Scientist: The target is methionine--tRNA ligase: MKNLIAFPDFAKIDLRVGEVLTAEKLEKSEKLLRLQVDFGEEIGQRQILAGISQFYNPEDLIGRQVIAIVNLEPRKIMGLESQGMLLAAGEEEAVLLMPDKKIKTGTLIR

The starting antibody Fv, with each chain numbered sequentially, is: VH: QVQLVQSGAEVKKPGASVKVSCKAFGYKFIKFRIHWVRQAPGQGLEWVGWISADDGETNYAQKFQGRVTMTRDTSISTAYMELSRLRSDDTAVYYCARIGVFSNGFAIWGQGTMVTVSS VL: DIQMTQSPSSVSASVGDRVTIACRASESIGLELNWYQQRPGKAPQLLIYAAFILASGVPSRFSGSGSGTDFTLTINSLQPEDFATYYCQQTYNNPTTFGGGTKLEIK

Backbone model:
């Protein structure tokens, strides 16, 4: 188990519901998908690179709701900017987290 | 439980070829590439290339282009690396490796196969 | 190709010491840096990926830091099993490349 943190440390993390608009495999990457994800009017659309291509076909992700952190500093991966990170769980398979019920895109996670 | 098991040591003469096998256990073989990395005695690590277990697509380091051929047999979850026109400086331990689920690092390694090229 | 330079090439230390190992990339690689431990006669083992994330089962005395071109592996309170050779690796660009290694020896 990781060390305990105070609630104010957790509160710094901005997690939102997003909706996948487009998805495509990156040709020279073993695991990356290039996603365009809608986070509603406040946040807007983000490009996110996600290491899940081994477990998700791009066409099956379009329209799906996902959970992402939107306030990570952007990072470059293989020359492309990634503006957030999807949440996933698993050991020998990456499994995306999603809302239990369909909800408004851009909704804050508490 | 997840492991990669390689074929045994080989001794070859210059000009010969060697074929090393790498059998996968405990995971869905077609979901990951198999990478090959070699290490000459007392030296560092050198990436040789990868093969896609799914469709057999390959990518080789420029240094090995034209001398290396990677194949796989999905029915027995096994990848192969064949290196031809061997030279004494091809003497090395050859490893197969696989990336992690959440990492781009090689989380799973075979035990290594020593290939000795001597005249 | 991106060249990875490790320093020092070797270091002598005692059990309980704190050791740092440096890795420098010839161009910015963001956080796309992995660390491996290799004991004599064994395959390498992944210690750290994405510059700072511990691989599964790696003790908390290992930590990684840095971004861009300069990276550090730190081992706090060195244990007998930590005497090995350590390699860094960039996965930012093809081909992936490794540093030359740092041998950690018992003093």
């Amino acid at each position: 188990m990781k060390n305990l943190i105070a609630f104010p440390d957790f509160a710094k993390i901005d997690l939102r519901v997003g909706e996948v608009l487009t998805a495509e495999k990156l040709e020279k990457s073993e695991k990356l998908l290039r996603l365009q994800v809608d986070f509603g009017e406040e946040i807007g659309q983000r490009q996110i690179l996600a290491g899940i291509s081994q477990f998700y076909n791009p066409e099956d992700l379009i329209g799906r709701q996902v959970i992402a952190i939107v306030n990570l500093e952007p990072r470059k991966i293989m020359g492309l900017e990634s503006q957030g990170m999807l949440l996933a769980a698993g050991e020998e398979e990456a499994v995306l987290l999603m809302p239990d019920k369909k909800i408004k895109t851009g909704t804050l996670i508490r | 439980q997840v492991q990669l098991v390689q074929s045994g040591a080989e001794v070859k003469k210059p000009g010969a070829s060697v074929k090393v096998s790498c059998k996968a256990f405990g995971y869905k073989f077609i979901k990951f590439r198999i990478h090959w990395v070699r290490q000459a005695p007392g030296q560092g690590l050198e990436w040789v290339g990868w093969i896609s277990a799914d469709d057999g697509e390959t990518n080789y380091a420029q240094k090995f282009q034209g001398r290396v051929t990677m194949t796989r047999d999905t029915s027995i979850s096994t990848a192969y690396m064949e290196l031809s026109r061997l030279r004494s400086d091809d003497t090395a331990v050859y490893y197969c490796a696989r990336i992690g689920v959440f990492s781009n690092g090689f989380a799973i390694w075979g035990q290594g196969t020593m290939v000795t090229v001597s005249s | 190709d991106i060249q990875m330079t490790q320093s020092p090439s070797s270091v002598s230390a005692s059990v309980g010491d704190r050791v740092t190992i440096a890795c420098r990339a010839s161009e910015s690689i963001g956080l796309e840096l992995n660390w491996y431990q290799q004991r004599p006669g064994k395959a390498p083992q992944l210690l750290i990926y994405a510059a700072f994330i511990l691989a599964s089962g790696v003790p908390s005395r290992f930590s990684g830091s840095g971004s861009g071109t300069d990276f550090t592996l730190t081992i706090n309170s060195l244990q007998p099993e930590d005497f090995a050779t350590y390699y860094c690796q960039q996965t930012y660009n093809n081909p992936t490349t490794f540093g030359g290694g740092t041998k950690l020896e018992i003093k």

Colleague: Every structure and binding effect we discuss is computed, not measured.

Scientist: The first round pairs heavy-chain R98Y and F102M, in CDR-H3. The arginine forms a salt bridge with target E92, and the phenylalanine rests against target A88, A89, G90 and A94. Are they tolerated without loss of affinity?

Colleague: No, predicted affinity falls sharply. The antibody has no reliable placement on the target. Losing both a charge pair and a ring that covers small residues may explain it.

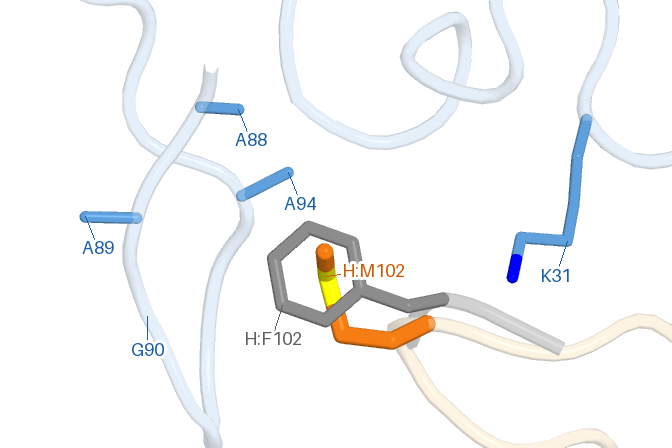
Heavy-chain F102M is shown with target A88, A89, G90 and A94, with the old side chain gray, the new one orange and target residues blue. Each close-up shows one of several predicted models, with close polar atoms joined by dashes; the discussion ignores those that don't recur across predictions.

Scientist: Rate heavy-chain K31T with F102L: helps, hurts, or neutral? The lysine, in CDR-H1, has a backbone hydrogen bond with target Q54, and the phenylalanine covers that alanine-rich patch.

Colleague: It hurts predicted binding badly, and no dependable pose emerges. Leucine is hydrophobic but may be a poor substitute for a flat ring, though the threonine could share the blame.

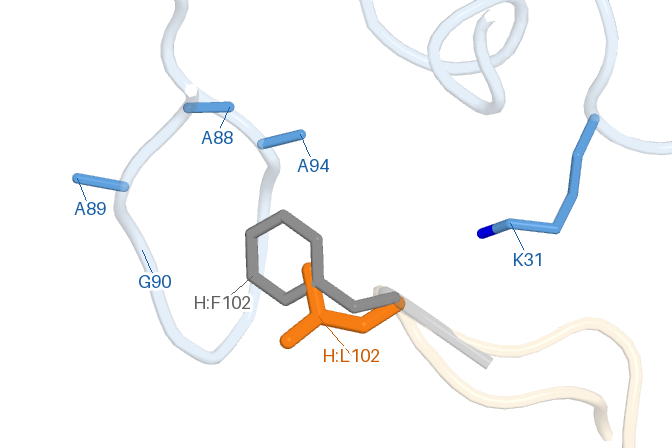
Heavy-chain F102L is shown with target A88, A89, G90 and A94.

Scientist: What's the verdict on heavy-chain K31N with F32E? The lysine bonds to target Q54, and its CDR-H1 neighbour lies against target Q54 and F55.

Colleague: Unfavourable, with far weaker predicted binding. The pose is uncertain, but a carboxylate would plausibly be costly to bury against the target's aromatic F55.

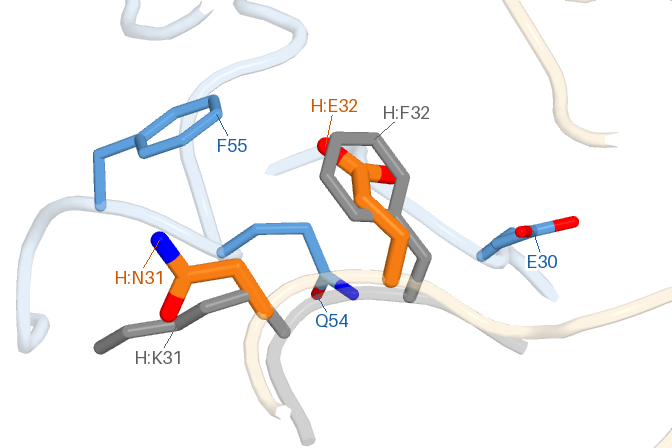
Heavy-chain K31N and F32E are shown with target E30, Q54 and F55.

Scientist: Are heavy-chain R33S and V101F tolerated? The CDR-H1 arginine meets target E30 through packing and a backbone hydrogen bond. The CDR-H3 valine has a backbone hydrogen bond with target K31 and nestles among target F55 and E91 through A94.

Colleague: No, much of the predicted affinity is lost, with no convincing pose. Phenylalanine may overfill the valine's space, while serine offers little surface for packing.

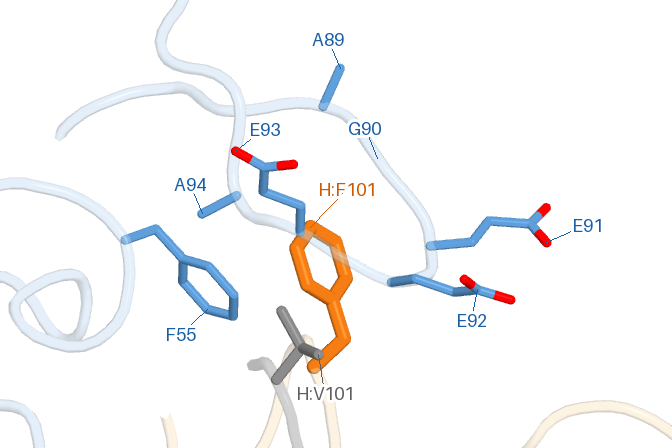
Heavy-chain V101F is shown with target F55 and A89 through A94.

Scientist: Do heavy-chain F32Q and I99N help or hurt? The ring contacts target Q54 and F55, and the CDR-H3 isoleucine contacts target E30 and K31.

Colleague: They hurt modelled binding greatly. The new contacts can't be read reliably, but making two nonpolar side chains polar probably sacrifices packing.

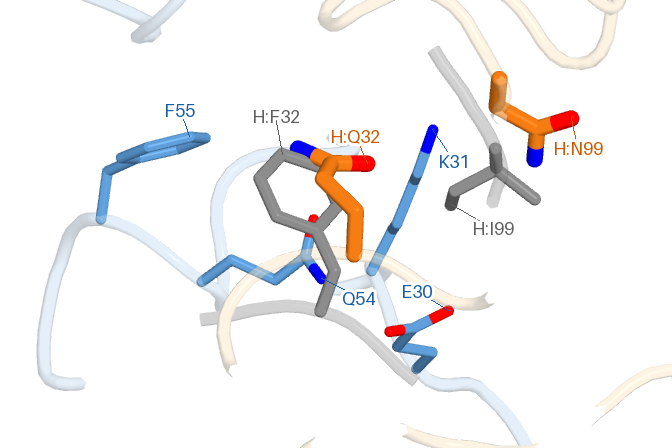
Heavy-chain F32Q and I99N are shown with target E30, K31, Q54 and F55.

Scientist: What's the verdict on heavy-chain K31T with light-chain E32W? The lysine has its backbone bond with target Q54, and the CDR-L1 glutamate forms a salt bridge with target R75.

Colleague: Unfavourable, with weaker predicted binding. The threonine lies against target Q54 and F55, and the tryptophan against target I77. Both old polar links disappear, as do heavy-chain V101's contact with target E91 and heavy-chain S103's backbone bond with target K31. The new packing apparently doesn't compensate. Since the threonine permits a pose here, heavy-chain F102L looks the likelier culprit in the second round.

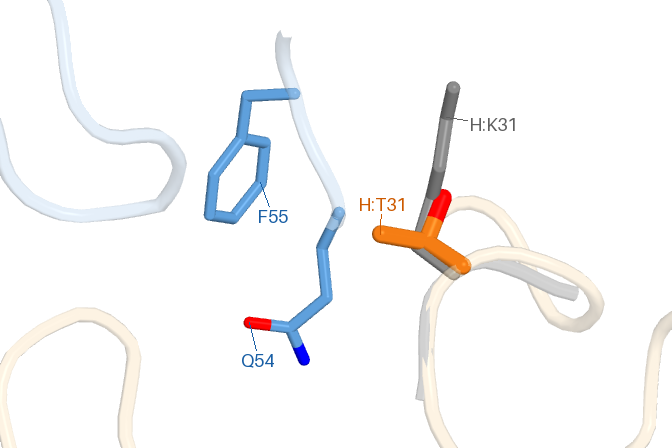
Heavy-chain K31T is shown with target Q54 and F55.

Scientist: Heavy-chain F32I replaces the ring against target Q54 and F55, and light-chain Y92R replaces a CDR-L3 tyrosine that grazes target K76, M78 and G79. Does affinity survive?

Colleague: No, it's predicted to drop steeply, leaving no trustworthy pose. Hydrophobicity alone may not suffice at heavy-chain 32, although the arginine's effect can't be separated.

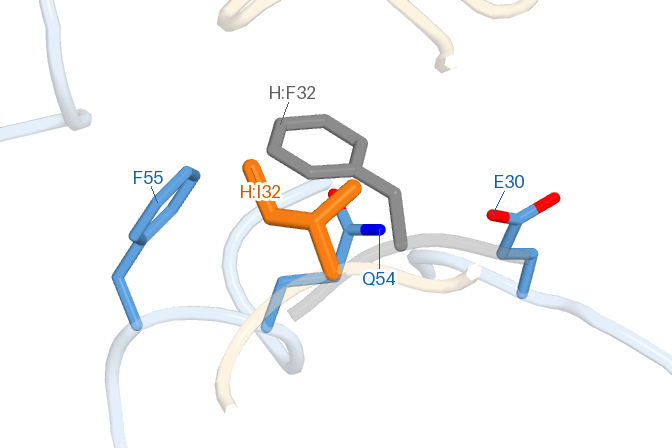
Heavy-chain F32I is shown with target E30, Q54 and F55.

Scientist: Rate heavy-chain G105A with A107K. Neither original CDR-H3 residue has a lasting contact with the target.

Colleague: Neutral, with about the same predicted binding, so the starting design remains the incumbent. The alanine stays out of contact and the lysine only brushes target E91 and E92, probably too loosely for the opposite charges to matter.

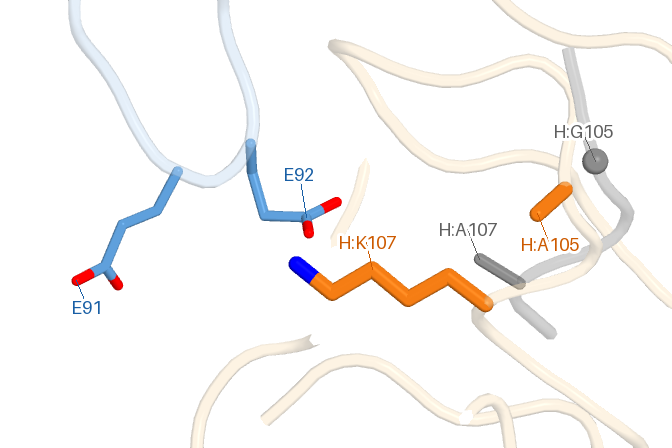
Heavy-chain G105A and A107K are shown with target E91 and E92.

Scientist: What's the verdict on heavy-chain S103Y with light-chain Y92K? The CDR-H3 serine has a backbone bond with target K31, and the tyrosine skims target K76, M78 and G79.

Colleague: Unfavourable: computed binding weakens. The new tyrosine hardly meets target K31, the new lysine finds no stable partner, and heavy-chain V101 loses target E91. The extra bulk may shift CDR-H3.

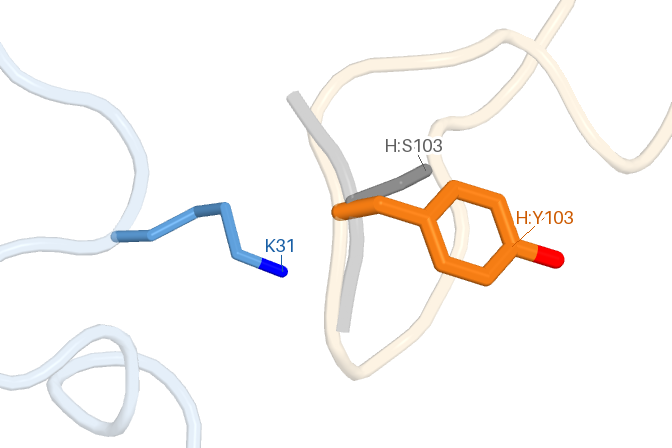
Heavy-chain S103Y is shown with target K31.

Scientist: Are heavy-chain R98N and F102G tolerated? These replace the partner of target E92 and the ring over the target's alanine-rich patch.

Colleague: No, expected affinity is far lower, and the placement is unresolved. Asparagine is short and uncharged, and glycine has no side chain, so both interactions presumably vanish.

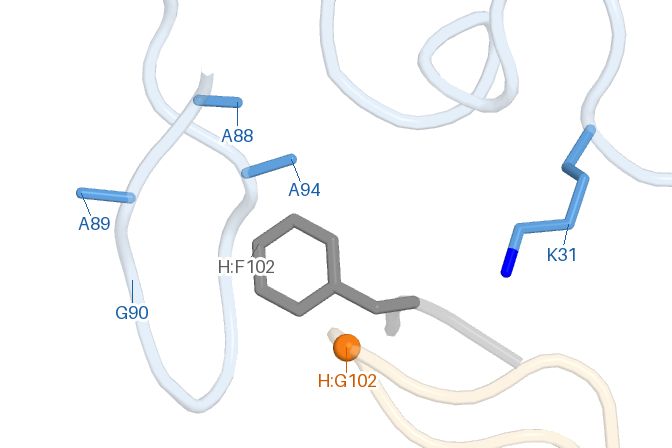
Heavy-chain F102G, laid onto the earlier design's pose, is shown with target A88, A89, G90 and A94.

Scientist: Rate heavy-chain R33W with light-chain G30Q. The arginine has packing and a backbone bond with target E30, while the CDR-L1 glycine has no consistent contact.

Colleague: It helps predicted binding, and both replacements enter the incumbent. Tryptophan keeps the backbone bond and spreads across target S29 and E30. Glutamine hydrogen-bonds to the backbone of target K76, and heavy-chain E57 gains a salt bridge with target K28. Broader packing and new polar links probably contribute, but neither replacement can take sole credit.

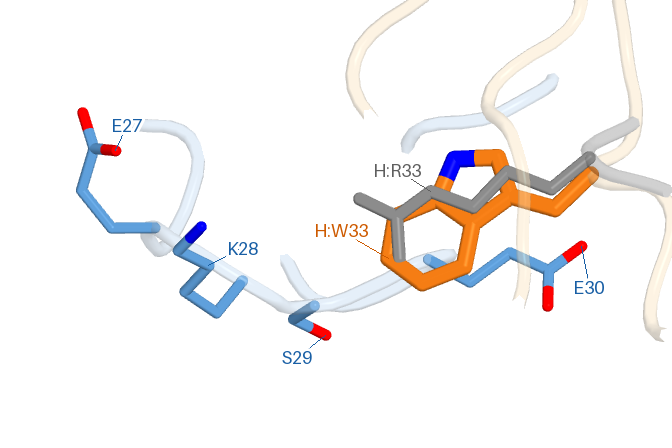
Heavy-chain R33W is shown with target E27, K28, S29 and E30.

Scientist: On that incumbent, what's the verdict on heavy-chain F32W with R98A? The phenylalanine contacts target Q54 and F55, and the arginine pairs with target E92.

Colleague: Unfavourable, with weaker modelled binding. Tryptophan only grazes target Q54, and alanine makes no lasting contact. Heavy-chain V2 also loses target E92, and heavy-chain E57 loses target K28. The larger ring may fit poorly, compounding the missing salt bridges.

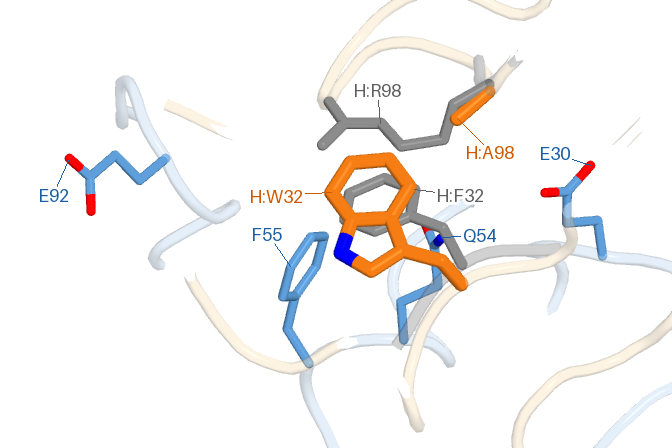
Heavy-chain F32W and R98A are shown with target Q54, F55 and E92.

Scientist: Are heavy-chain E57D and I99K tolerated? The CDR-H2 glutamate pairs with target K28, and the isoleucine sits against target E30 and K31.

Colleague: Yes, and predicted affinity even improves, so both are carried forward. Aspartate keeps the salt bridge, lysine lies against target K31, and heavy-chain W50 now meets target K28. However, heavy-chain H35 and S103 lose their hydrogen bonds with target E30 and K31, respectively. The shorter acid may draw target K28 closer, and lysine may suit the nearby target E30, but the contacts don't clearly explain the gain.

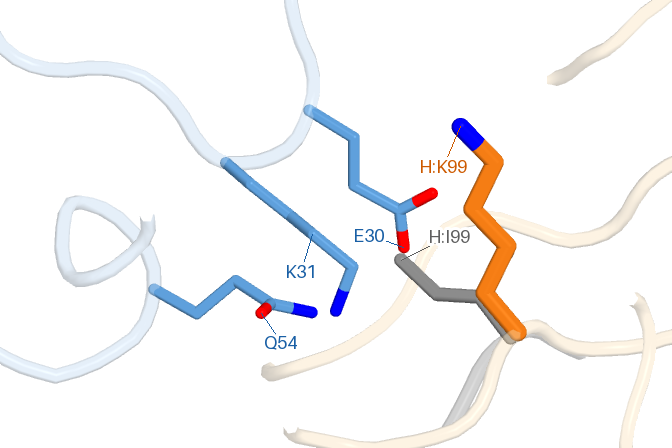
Heavy-chain I99K is shown with target E30, K31 and Q54.

Scientist: Heavy-chain F32H with K99D: helps, hurts, or neutral? The ring rests on target Q54 and F55, and the lysine on target K31.

Colleague: It hurts predicted binding. Histidine hydrogen-bonds to target Q54 in place of the old packing. Aspartate forms a salt bridge with target K31 but sits close to target E30. Repulsion between those acids and the lost packing may outweigh the new bonds.

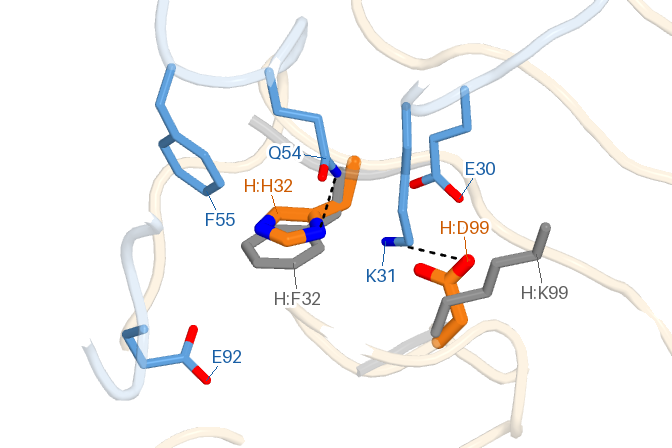
Heavy-chain F32H and K99D are shown with target E30, K31, Q54 and F55.

Scientist: What's the verdict on heavy-chain Y27R with V101L? The CDR-H1 tyrosine just reaches target E92. The valine bonds to target K31 and fits among target F55 and E91 through A94.

Colleague: Very unfavourable, with far weaker predicted binding. Yet leucine keeps the valine's contacts and adds target G90, while arginine still brushes target E92. Heavy-chain K28 gains a salt bridge with target E93, and heavy-chain V2 loses target E92. Those changes don't account for so large a drop.

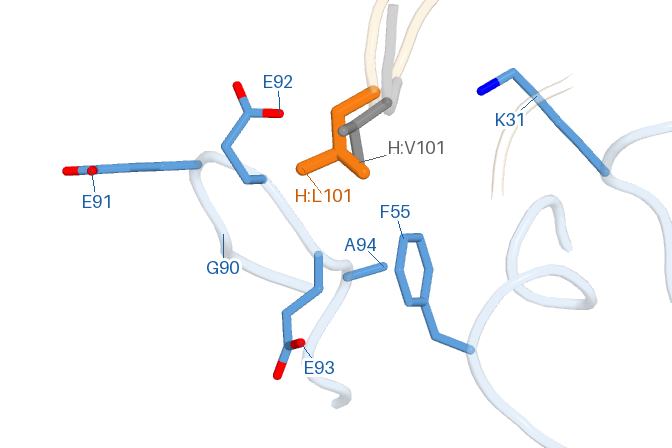
Heavy-chain V101L is shown with target K31, F55 and G90 through A94.

Scientist: Are heavy-chain H35L and light-chain Y92E tolerated? The CDR-H1 histidine now only skims target E30, and the tyrosine skims target K76.

Colleague: Yes, with predicted affinity about unchanged, so the incumbent stays. Leucine has no steady partner, and glutamate forms a salt bridge with target R75. That pairing may do little more than repay the cost of shedding water.

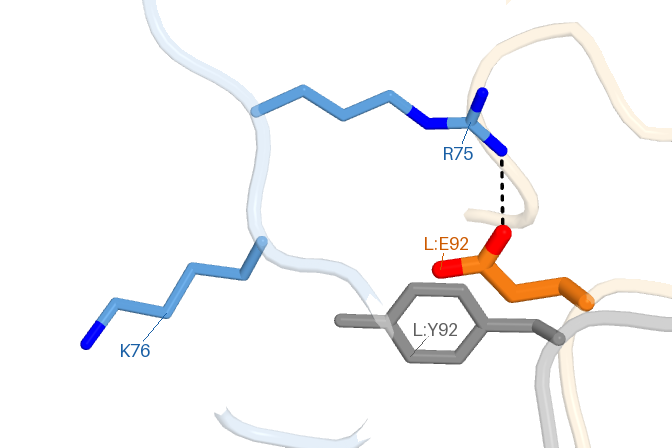
Light-chain Y92E is shown with target R75 and K76.

Scientist: Rate heavy-chain N104D with light-chain T91S. The CDR-H3 asparagine lightly touches target K31, and the CDR-L3 threonine has no persistent contact.

Colleague: Neutral for predicted binding, and neither is kept. Both positions stay peripheral. Heavy-chain S103 regains its backbone bond with target K31, and light-chain E32 pairs again with target R75, which suggests those links aren't decisive here.

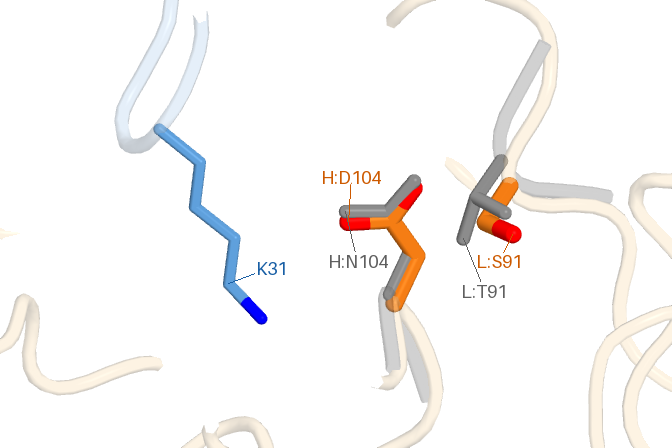
Heavy-chain N104D and light-chain T91S are shown with target K31.

Scientist: Which design is best overall?

Colleague: The one carrying heavy-chain R33W, E57D and I99K with light-chain G30Q. It's predicted to bind far better than the start, with moderate confidence in the modelled interface.

Its sequence is: VH: QVQLVQSGAEVKKPGASVKVSCKAFGYKFIKFWIHWVRQAPGQGLEWVGWISADDGDTNYAQKFQGRVTMTRDTSISTAYMELSRLRSDDTAVYYCARKGVFSNGFAIWGQGTMVTVSS VL: DIQMTQSPSSVSASVGDRVTIACRASESIQLELNWYQQRPGKAPQLLIYAAFILASGVPSRFSGSGSGTDFTLTINSLQPEDFATYYCQQTYNNPTTFGGGTKLEIK

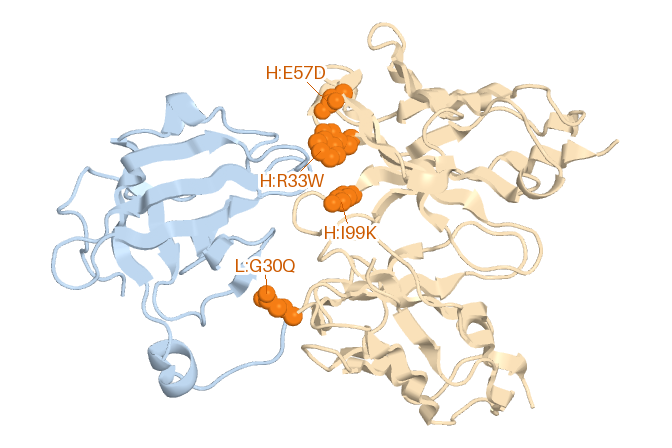
The whole final complex is shown with the target pale blue, the binder pale orange and side chains that differ from the start as orange spheres.

Scientist: So what does this target want from a binder?

Colleague: The predictions favour keeping a heavy-chain core: F32 against target Q54 and F55, positively charged R98 paired with target E92, compact V101 beside target F55 and E91 through A94, and aromatic F102 over the target's alanine-rich patch. Backbone hydrogen bonds with target E30, K31 and Q54 support it.

Around that core, they favour broad rings and a short acid facing target K28 through E30, supplied by heavy-chain W33, W50 and D57. They also favour a long lysine at heavy-chain 99 against target K31, and a hydrogen-bonding glutamine at light-chain 30 reaching the backbone of target K76.

They argue against replacing either core phenylalanine, removing heavy-chain R98, enlarging heavy-chain V101 or S103, or putting an acid at heavy-chain 99 beside target E30. Extra salt bridges at the edge bring no clear predicted gain. Because the replacements all come in pairs, each preference at a single position remains an inference.